# Shaping a Minibinder for an SRPBCC Family Protein

Our target is an SRPBCC family protein from Bacteroidota.

Target sequence: MRKSTTQTISISVQYDMVFEYISNPLTQKEWAINFIKDVKKVDNSFIAITPFGEIPLAFKSDKEMGIIDIILGGGEPIPTRLIKNNGGCEYVFTLFQPKEMPDSVWENEGIPGLIEELKALKSILERK

Starting minibinder: MRITAEEMRDALAELLEERGSELSPKQIRRIAFLLFMFIDPVENREGDYVLLVETRDDVKAAFERILAEE

Computed backbone of the complex, before any changes:
């Protein structure tokens, strides 16, 4: 069984605005700063620019169900959910430890990095 | 020709010992996480599976790219 972390963050912004922002591949570079340098739209698809190269980026989302699944390189979906909360929302992000990543890197770099990204997301959205 | 995860850790540790003071704590976290995220084949934009990190030189190149961003 792979280790995982589920992080949440409360965002004091209306659901529709938060959903449209997070589900837009082109905004990922603004908050997912530990992973994505940029995103380019190529025809009807998206390419994530990373320090190691260009890989496909796709989103599978459902606004009514609050689903925002992030798919990098055709791999397993990264499951995220957006939940309405009285004029704001809760964003839920589950990340799985990569297969070859040592536990120390996961615990000391992976999990804290995700927490940092979610704080950046909150800060960006609450400034708009 | 392809290095193991253990060899990748060794290569990174050598670079950090020699040049770690050139990186912020955030950059150190980023390079470690990204290196281990990409030691397996990934799909490129053409749909081909490629190895983004294969050798000690790939580790050094990734280090240099991250350093150059700052």
């Amino acid at each position: 069984m792979r280790k995982s972390t589920t992080q949440t963050i409360s965002i004091s912004v209306q659901y529709d605005m938060v959903f449209e922002y997070i589900s837009n591949p082109l905004t990922q570079k603004e908050w997912a700063i530990n992973f994505i340098k940029d995103v380019k739209k190529v025809d009807n698809s998206f390419i994530a620019i990373t320090p190691f190269g260009e890989i496909p980026l796709a989103f599978k989302s459902d606004k009514e169900m609050g689903i925002i699944d992030i798919i990098l390189g055709g791999g397993e979906p990264i499951p995220t959910r957006l939940i309405k909360n009285n004029g704001g929302c809760e964003y839920v992000f589950t990340l799985f430890q990569p297969k070859e990543m040592p536990d120390s890197v996961w615990e000391n770099e992976g999990i804290p990095g995700l927490i940092e990204e979610l704080k950046a997301l909150k800060s960006i959205l609450e400034r708009k | 020709m392809r290095i193991t995860a253990e060899e990748m850790r060794d290569a990174l540790a050598e670079l950090l010992e020699e040049r770690g003071s050139e990186l912020s704590p955030k950059q150190i976290r980023r390079i470690a996480f990204l290196l281990f995220m990409f030691i397996d084949p990934v799909e490129n934009r053409e749909g081909d599976y490629v190895l983004l990190v294969e050798t000690r030189d790939d580790v050094k190149a990734a280090f240099e790219r991250i350093l150059a961003e700052e």

Every structure here is a computed model, and every effect on binding is predicted from those models rather than measured.

## Helix 2 and helix 3

We begin with K26L/V42E, both in the binder's helix 2, and predicted affinity is lower. Binder K26 lies against target I33 and forms a salt bridge with E116, while binder V42 just grazes target I55. The variant cannot be placed reliably, so we can only suspect that it is costly to remove the positive charge, or to put a negative one near a hydrophobic residue. The starting design remains the template, our name for the best design so far.

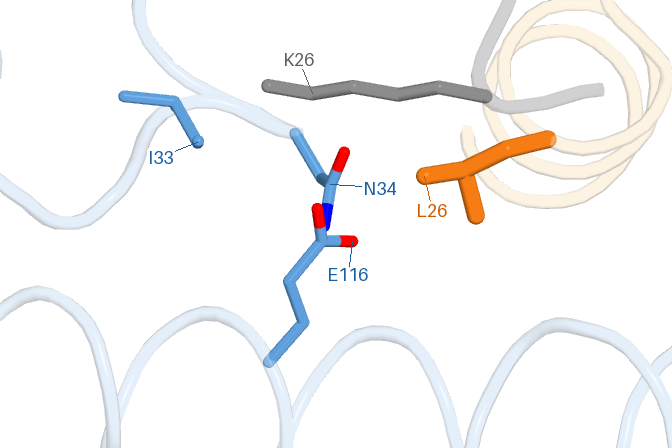
K26L overlaid on the earlier pose, with the old side chain gray, the new one orange, and target I33, N34 and E116 blue. Dashes in these pictures mark polar contacts in a single prediction; the text counts only contacts that most of the models share.

Next comes I66V, in helix 3, and computed binding goes up sharply. Valine is one carbon smaller, yet both side chains touch target P51. What changes is the pose. Binder R30 gains hydrogen bonds to target N34, binder R29 trades its salt bridges with target E109 and E116 for contact with N108, and binder F33 leaves target F35. The benefit may come from this reseating, and V66 enters the template.

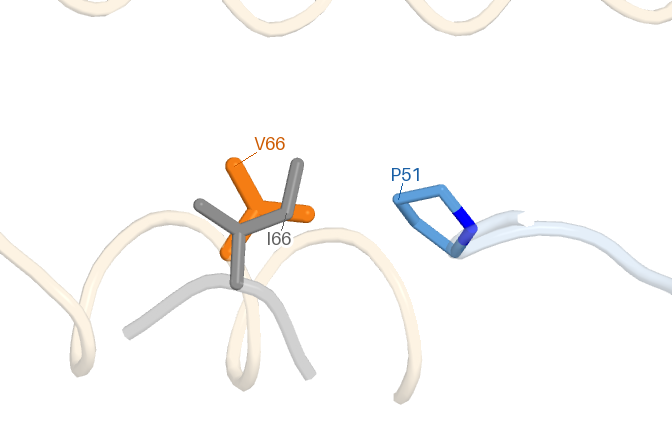
I66V beside target P51.

## Helix 2 and the binder's loop

Now take A32Q/L52Y, in helix 2 and the following loop. The pair is predicted to stabilize the complex greatly. Binder position 32 touches target V105 either way. In the loop, L52 rests against target G53 and E54. Tyrosine keeps those contacts, hydrogen-bonds to E54, and meets target F52, with a hydrogen bond between their backbones. A broad ring with a polar tip plausibly suits this mixed surface, though this trial cannot divide the credit. Both replacements are carried forward.

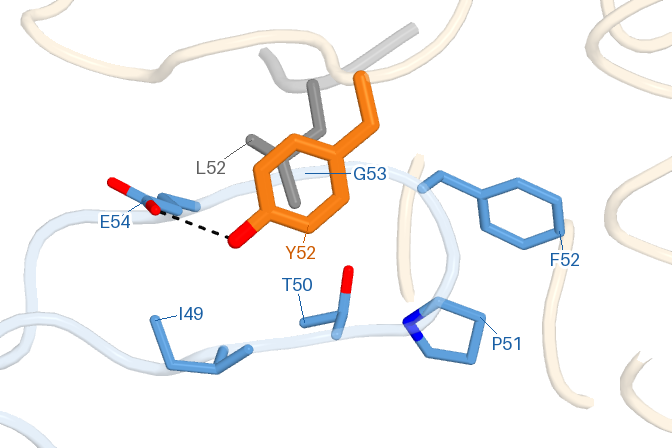
L52Y with target I49, T50, P51, F52, G53 and E54.

With R29S/F38M, both in helix 2, predicted affinity is much lower. Binder R29 reaches target V105 and N108, whereas serine touches E109. Binder F38 sits among target F35, T50, F52, G53 and I55; methionine gives up T50 and I55 and picks up E54. A flexible chain may fill this site less well than a ring, but the serine could also contribute.

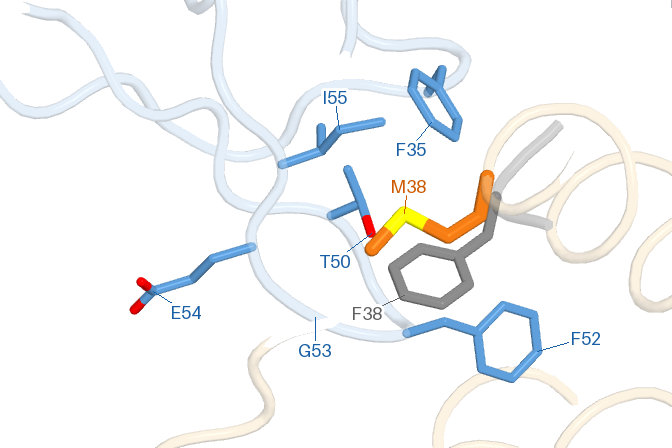
F38M among target F35, T50, F52, G53, E54 and I55.

In the loop, V50K sends computed binding far down. Binder V50 lies against target E54, their backbones joined by a hydrogen bond, while lysine holds no lasting contact. Valine favors an extended backbone, so it may help align the loop with the target's strand.

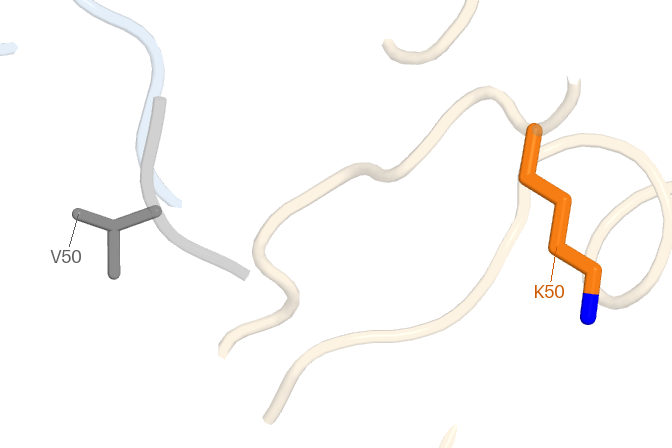
V50K with the old binder overlaid on the new pose, and no target residue near enough to draw.

## Helix 3 and the middle of helix 2

What about V66I, which restores the original residue in helix 3? It is inferior by the score. Isoleucine touches target F52 as well as P51, but binder V50 and Y52 lose their backbone hydrogen bonds to the target. The extra bulk seems to seat the binder differently, at the loop's expense, so we keep valine.

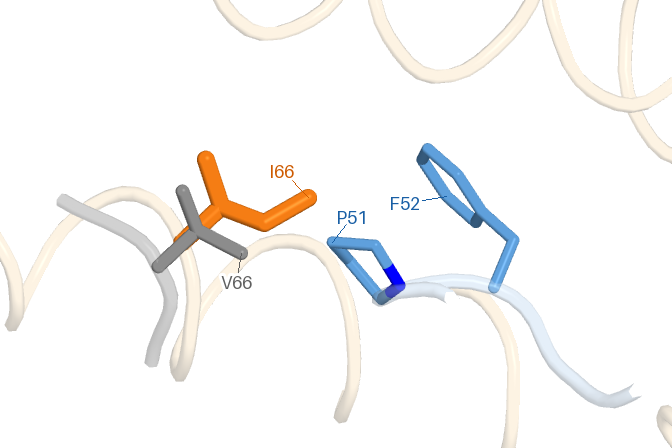
V66I beside target P51 and F52.

The next trial, M37A/R45N, is predicted to destabilize the complex severely. In the template, M37 on helix 2 nestles against target F35, P98 and M101, while R45 in the loop only skims target G73 through E76. No dependable pose emerges for the variant. Stripping away methionine's hydrophobic surface is a likely cause, although we cannot separate the two replacements.

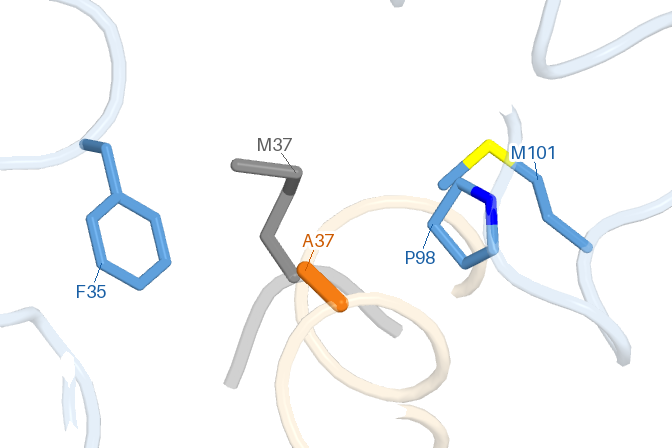
M37A with target F35, P98 and M101.

F63Y adds a hydroxyl to a ring in helix 3, and predicted affinity is far lower. Either ring contacts target F52. Elsewhere, binder Y49 gains a hydrogen bond to the backbone of target G73, while binder P41 and V42 lose target L72 and I55, respectively. The hydroxyl may be awkward to accommodate, but the local contacts do not explain so large an effect.

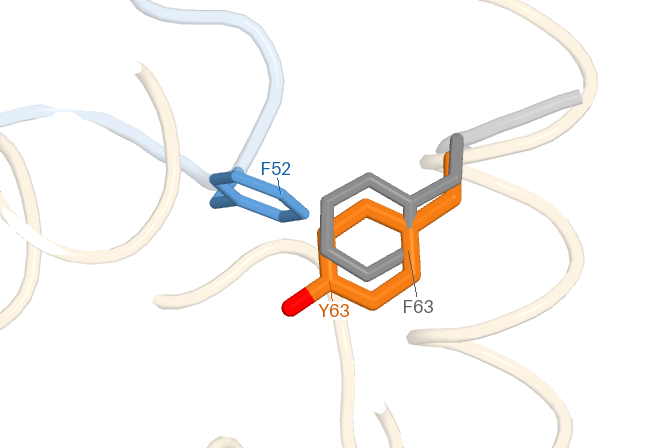
F63Y beside target F52.

Back in helix 2, computed binding goes down steeply with R30L. Binder R30 sits near the like charge of target K37, but it also hydrogen-bonds to the backbone of target N34. Leucine removes both interactions and leans on target E109. Apparently arginine's polar reach is worth more than relief from the repulsion.

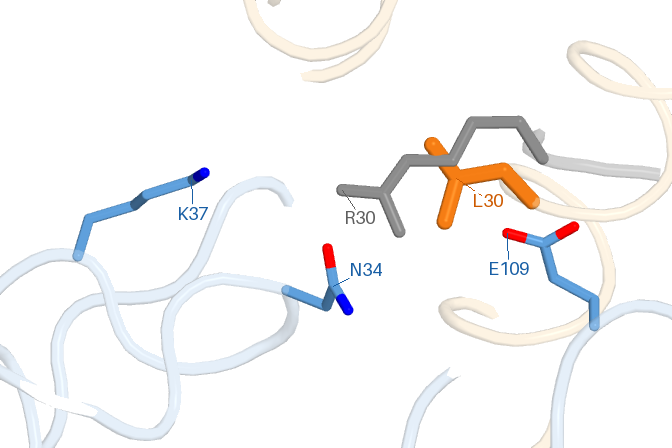
R30L with target N34, K37 and E109.

## Around target F52 and the target's helix

Now we try Y52M in the binder's loop, which is markedly inferior by the score. Methionine retains contact only with target G53, losing F52 and E54 along with the hydrogen bonds to them. Because this replacement comes alone, it supports the idea that tyrosine itself helps anchor the loop.

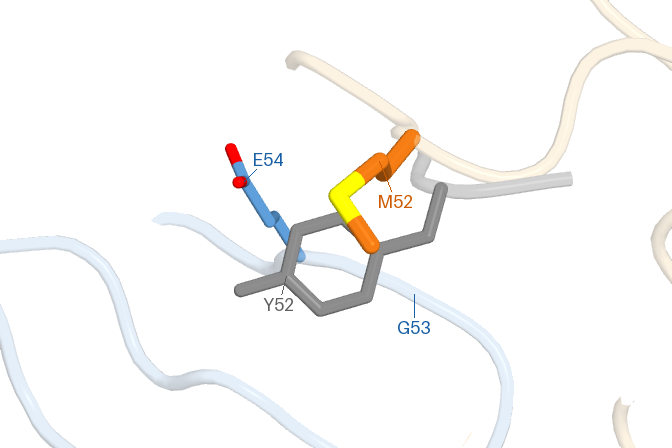
Y52M near target G53 and E54, with the old binder overlaid on the new pose.

For F38L, in helix 2, predicted affinity is much lower. Leucine still reaches target F35, F52 and I55, but misses T50 and G53, and binder Y52 loses its hydrogen bond to target E54. Together with the methionine variant, this suggests that the site needs the ring's size and shape as well as its hydrophobicity.

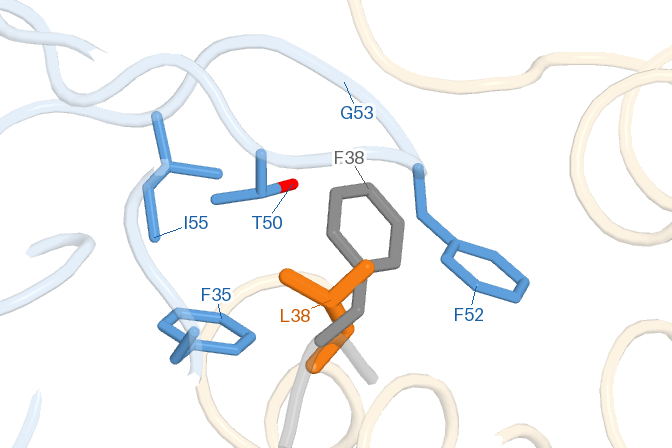
F38L among target F35, T50, F52, G53 and I55.

Staying in helix 2, Q32R/L35M is predicted to destabilize the complex. Arginine keeps glutamine's contact with target V105 and adds a salt bridge to E109. Methionine settles against target F52, which leucine only brushes. However, binder R29, F33 and M37 lose target N108, E109 and M101, respectively. The local gains may not repay that disturbance, and the template stands.

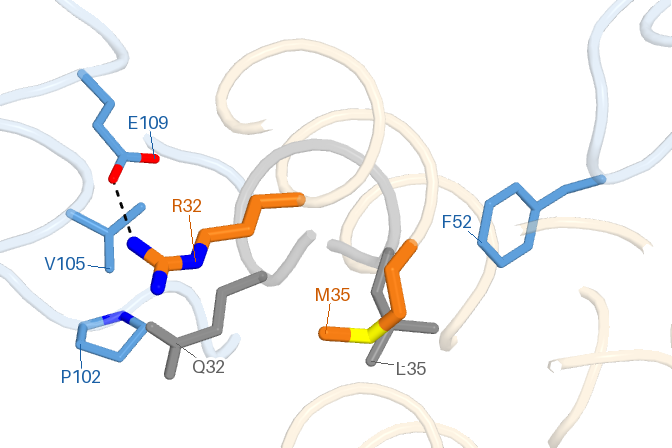
Q32R/L35M with target F52, P102, V105 and E109.

## Where helix 2 meets the loop

Near the end of helix 2 we make P41I, and computed binding goes up. Proline touches only target L72, whereas isoleucine spans F35, I55 and L72. Binder K26 and R30 also gain salt bridges to target E109. The larger side chain probably covers this hydrophobic patch more fully, and it restores the backbone NH that proline lacks. I41 joins the template.

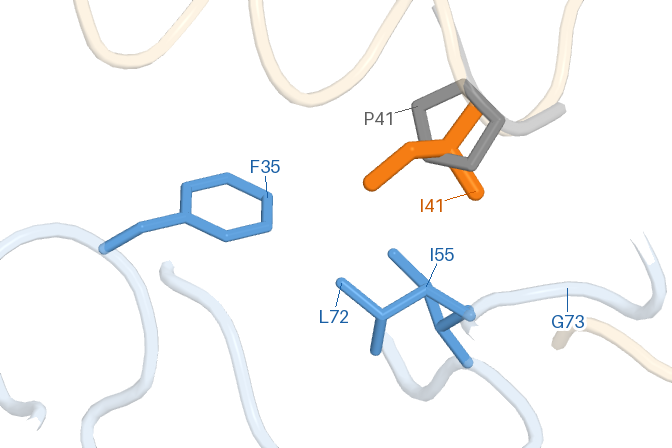
P41I with target F35, I55, L72 and G73.

Y49F, in the loop, leaves predicted affinity essentially unchanged. Tyrosine makes only glancing contact with target E54, I55 and P56, while phenylalanine rests against I55 and P56. Neither the hydroxyl nor the closer contact seems decisive, and the template keeps Y49.

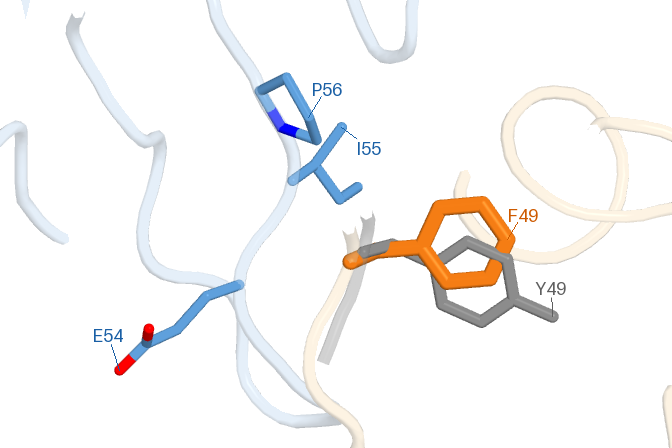
Y49F beside target E54, I55 and P56.

Combining helix and loop replacements, I41S/Y52L is far inferior by the score. Serine stays near target I55 and L72 and gains a backbone hydrogen bond to G74, but loses F35. Leucine keeps none of tyrosine's steady contacts with target I49, F52, G53 and E54, and binder V50 loses its backbone bond too. Reduced hydrophobic cover and a loosened loop may both be responsible.

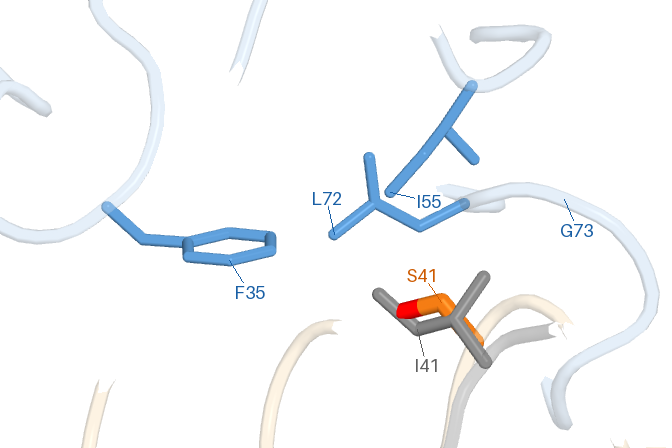
I41S with target F35, I55, L72 and G73.

With F38L/R45D, again in helix 2 and the loop, computed binding goes down a long way. Leucine holds target F35 and F52 but lets go of G53 and I55. Aspartate loses arginine's faint contact with target G73 through E76. Since F38L alone is heavily penalized on an earlier template, it could account for this result, leaving the effect of R45D unknown.

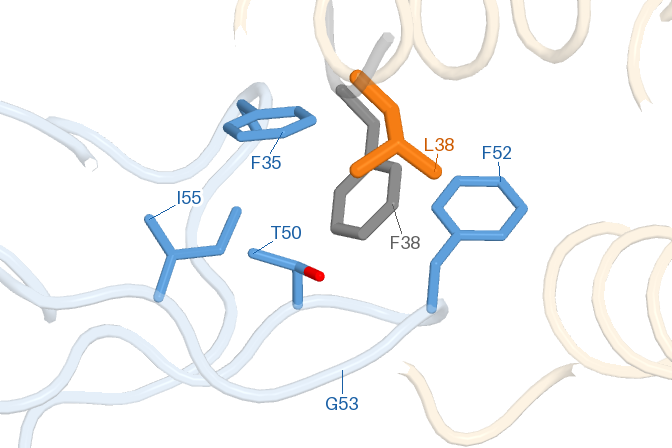
F38L with target F35, T50, F52, G53 and I55.

## The interface as a whole

The best design overall carries A32Q/P41I/L52Y/I66V. Its predicted affinity is much higher than that of the starting design, and its interface is modelled with confidence.

Final sequence: MRITAEEMRDALAELLEERGSELSPKQIRRIQFLLFMFIDIVENREGDYVLYVETRDDVKAAFERVLAEE

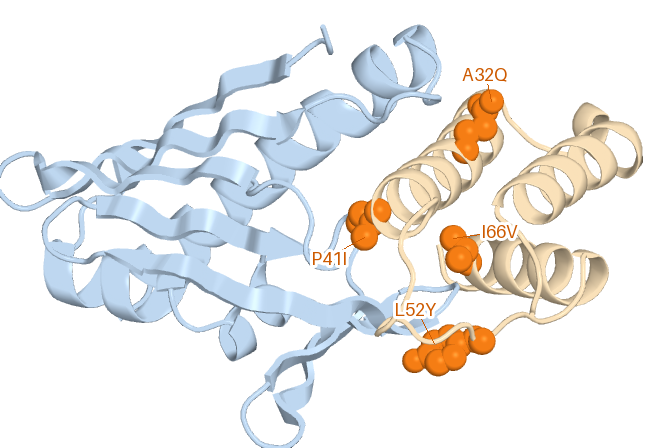
The final complex, with the target pale blue, the binder pale orange, and side chains that differ from the start as orange spheres.

So what does this target want? The predictions favor hydrophobic cover from helix 2: a phenylalanine at binder position 38 against target F35, F52 and I55, and an isoleucine at 41 reaching target L72. Binder F33, F36 and M37 extend that surface toward target M101, though none is tested alone.

Around this core, they favor a loop hydrogen-bonded to the target's backbone through binder V50 and Y52, and an arginine at binder position 30 that reaches target N34. In helix 3, they prefer F63 beside target F52 and the compact V66 beside target P51.

The predictions argue against trading the rings at binder positions 38 and 52 for nonaromatic chains, and against leucine at 30, lysine at 50, a hydroxyl at 63 or isoleucine at 66. They also urge caution with any new salt bridge or contact that comes at the cost of those already holding the interface together.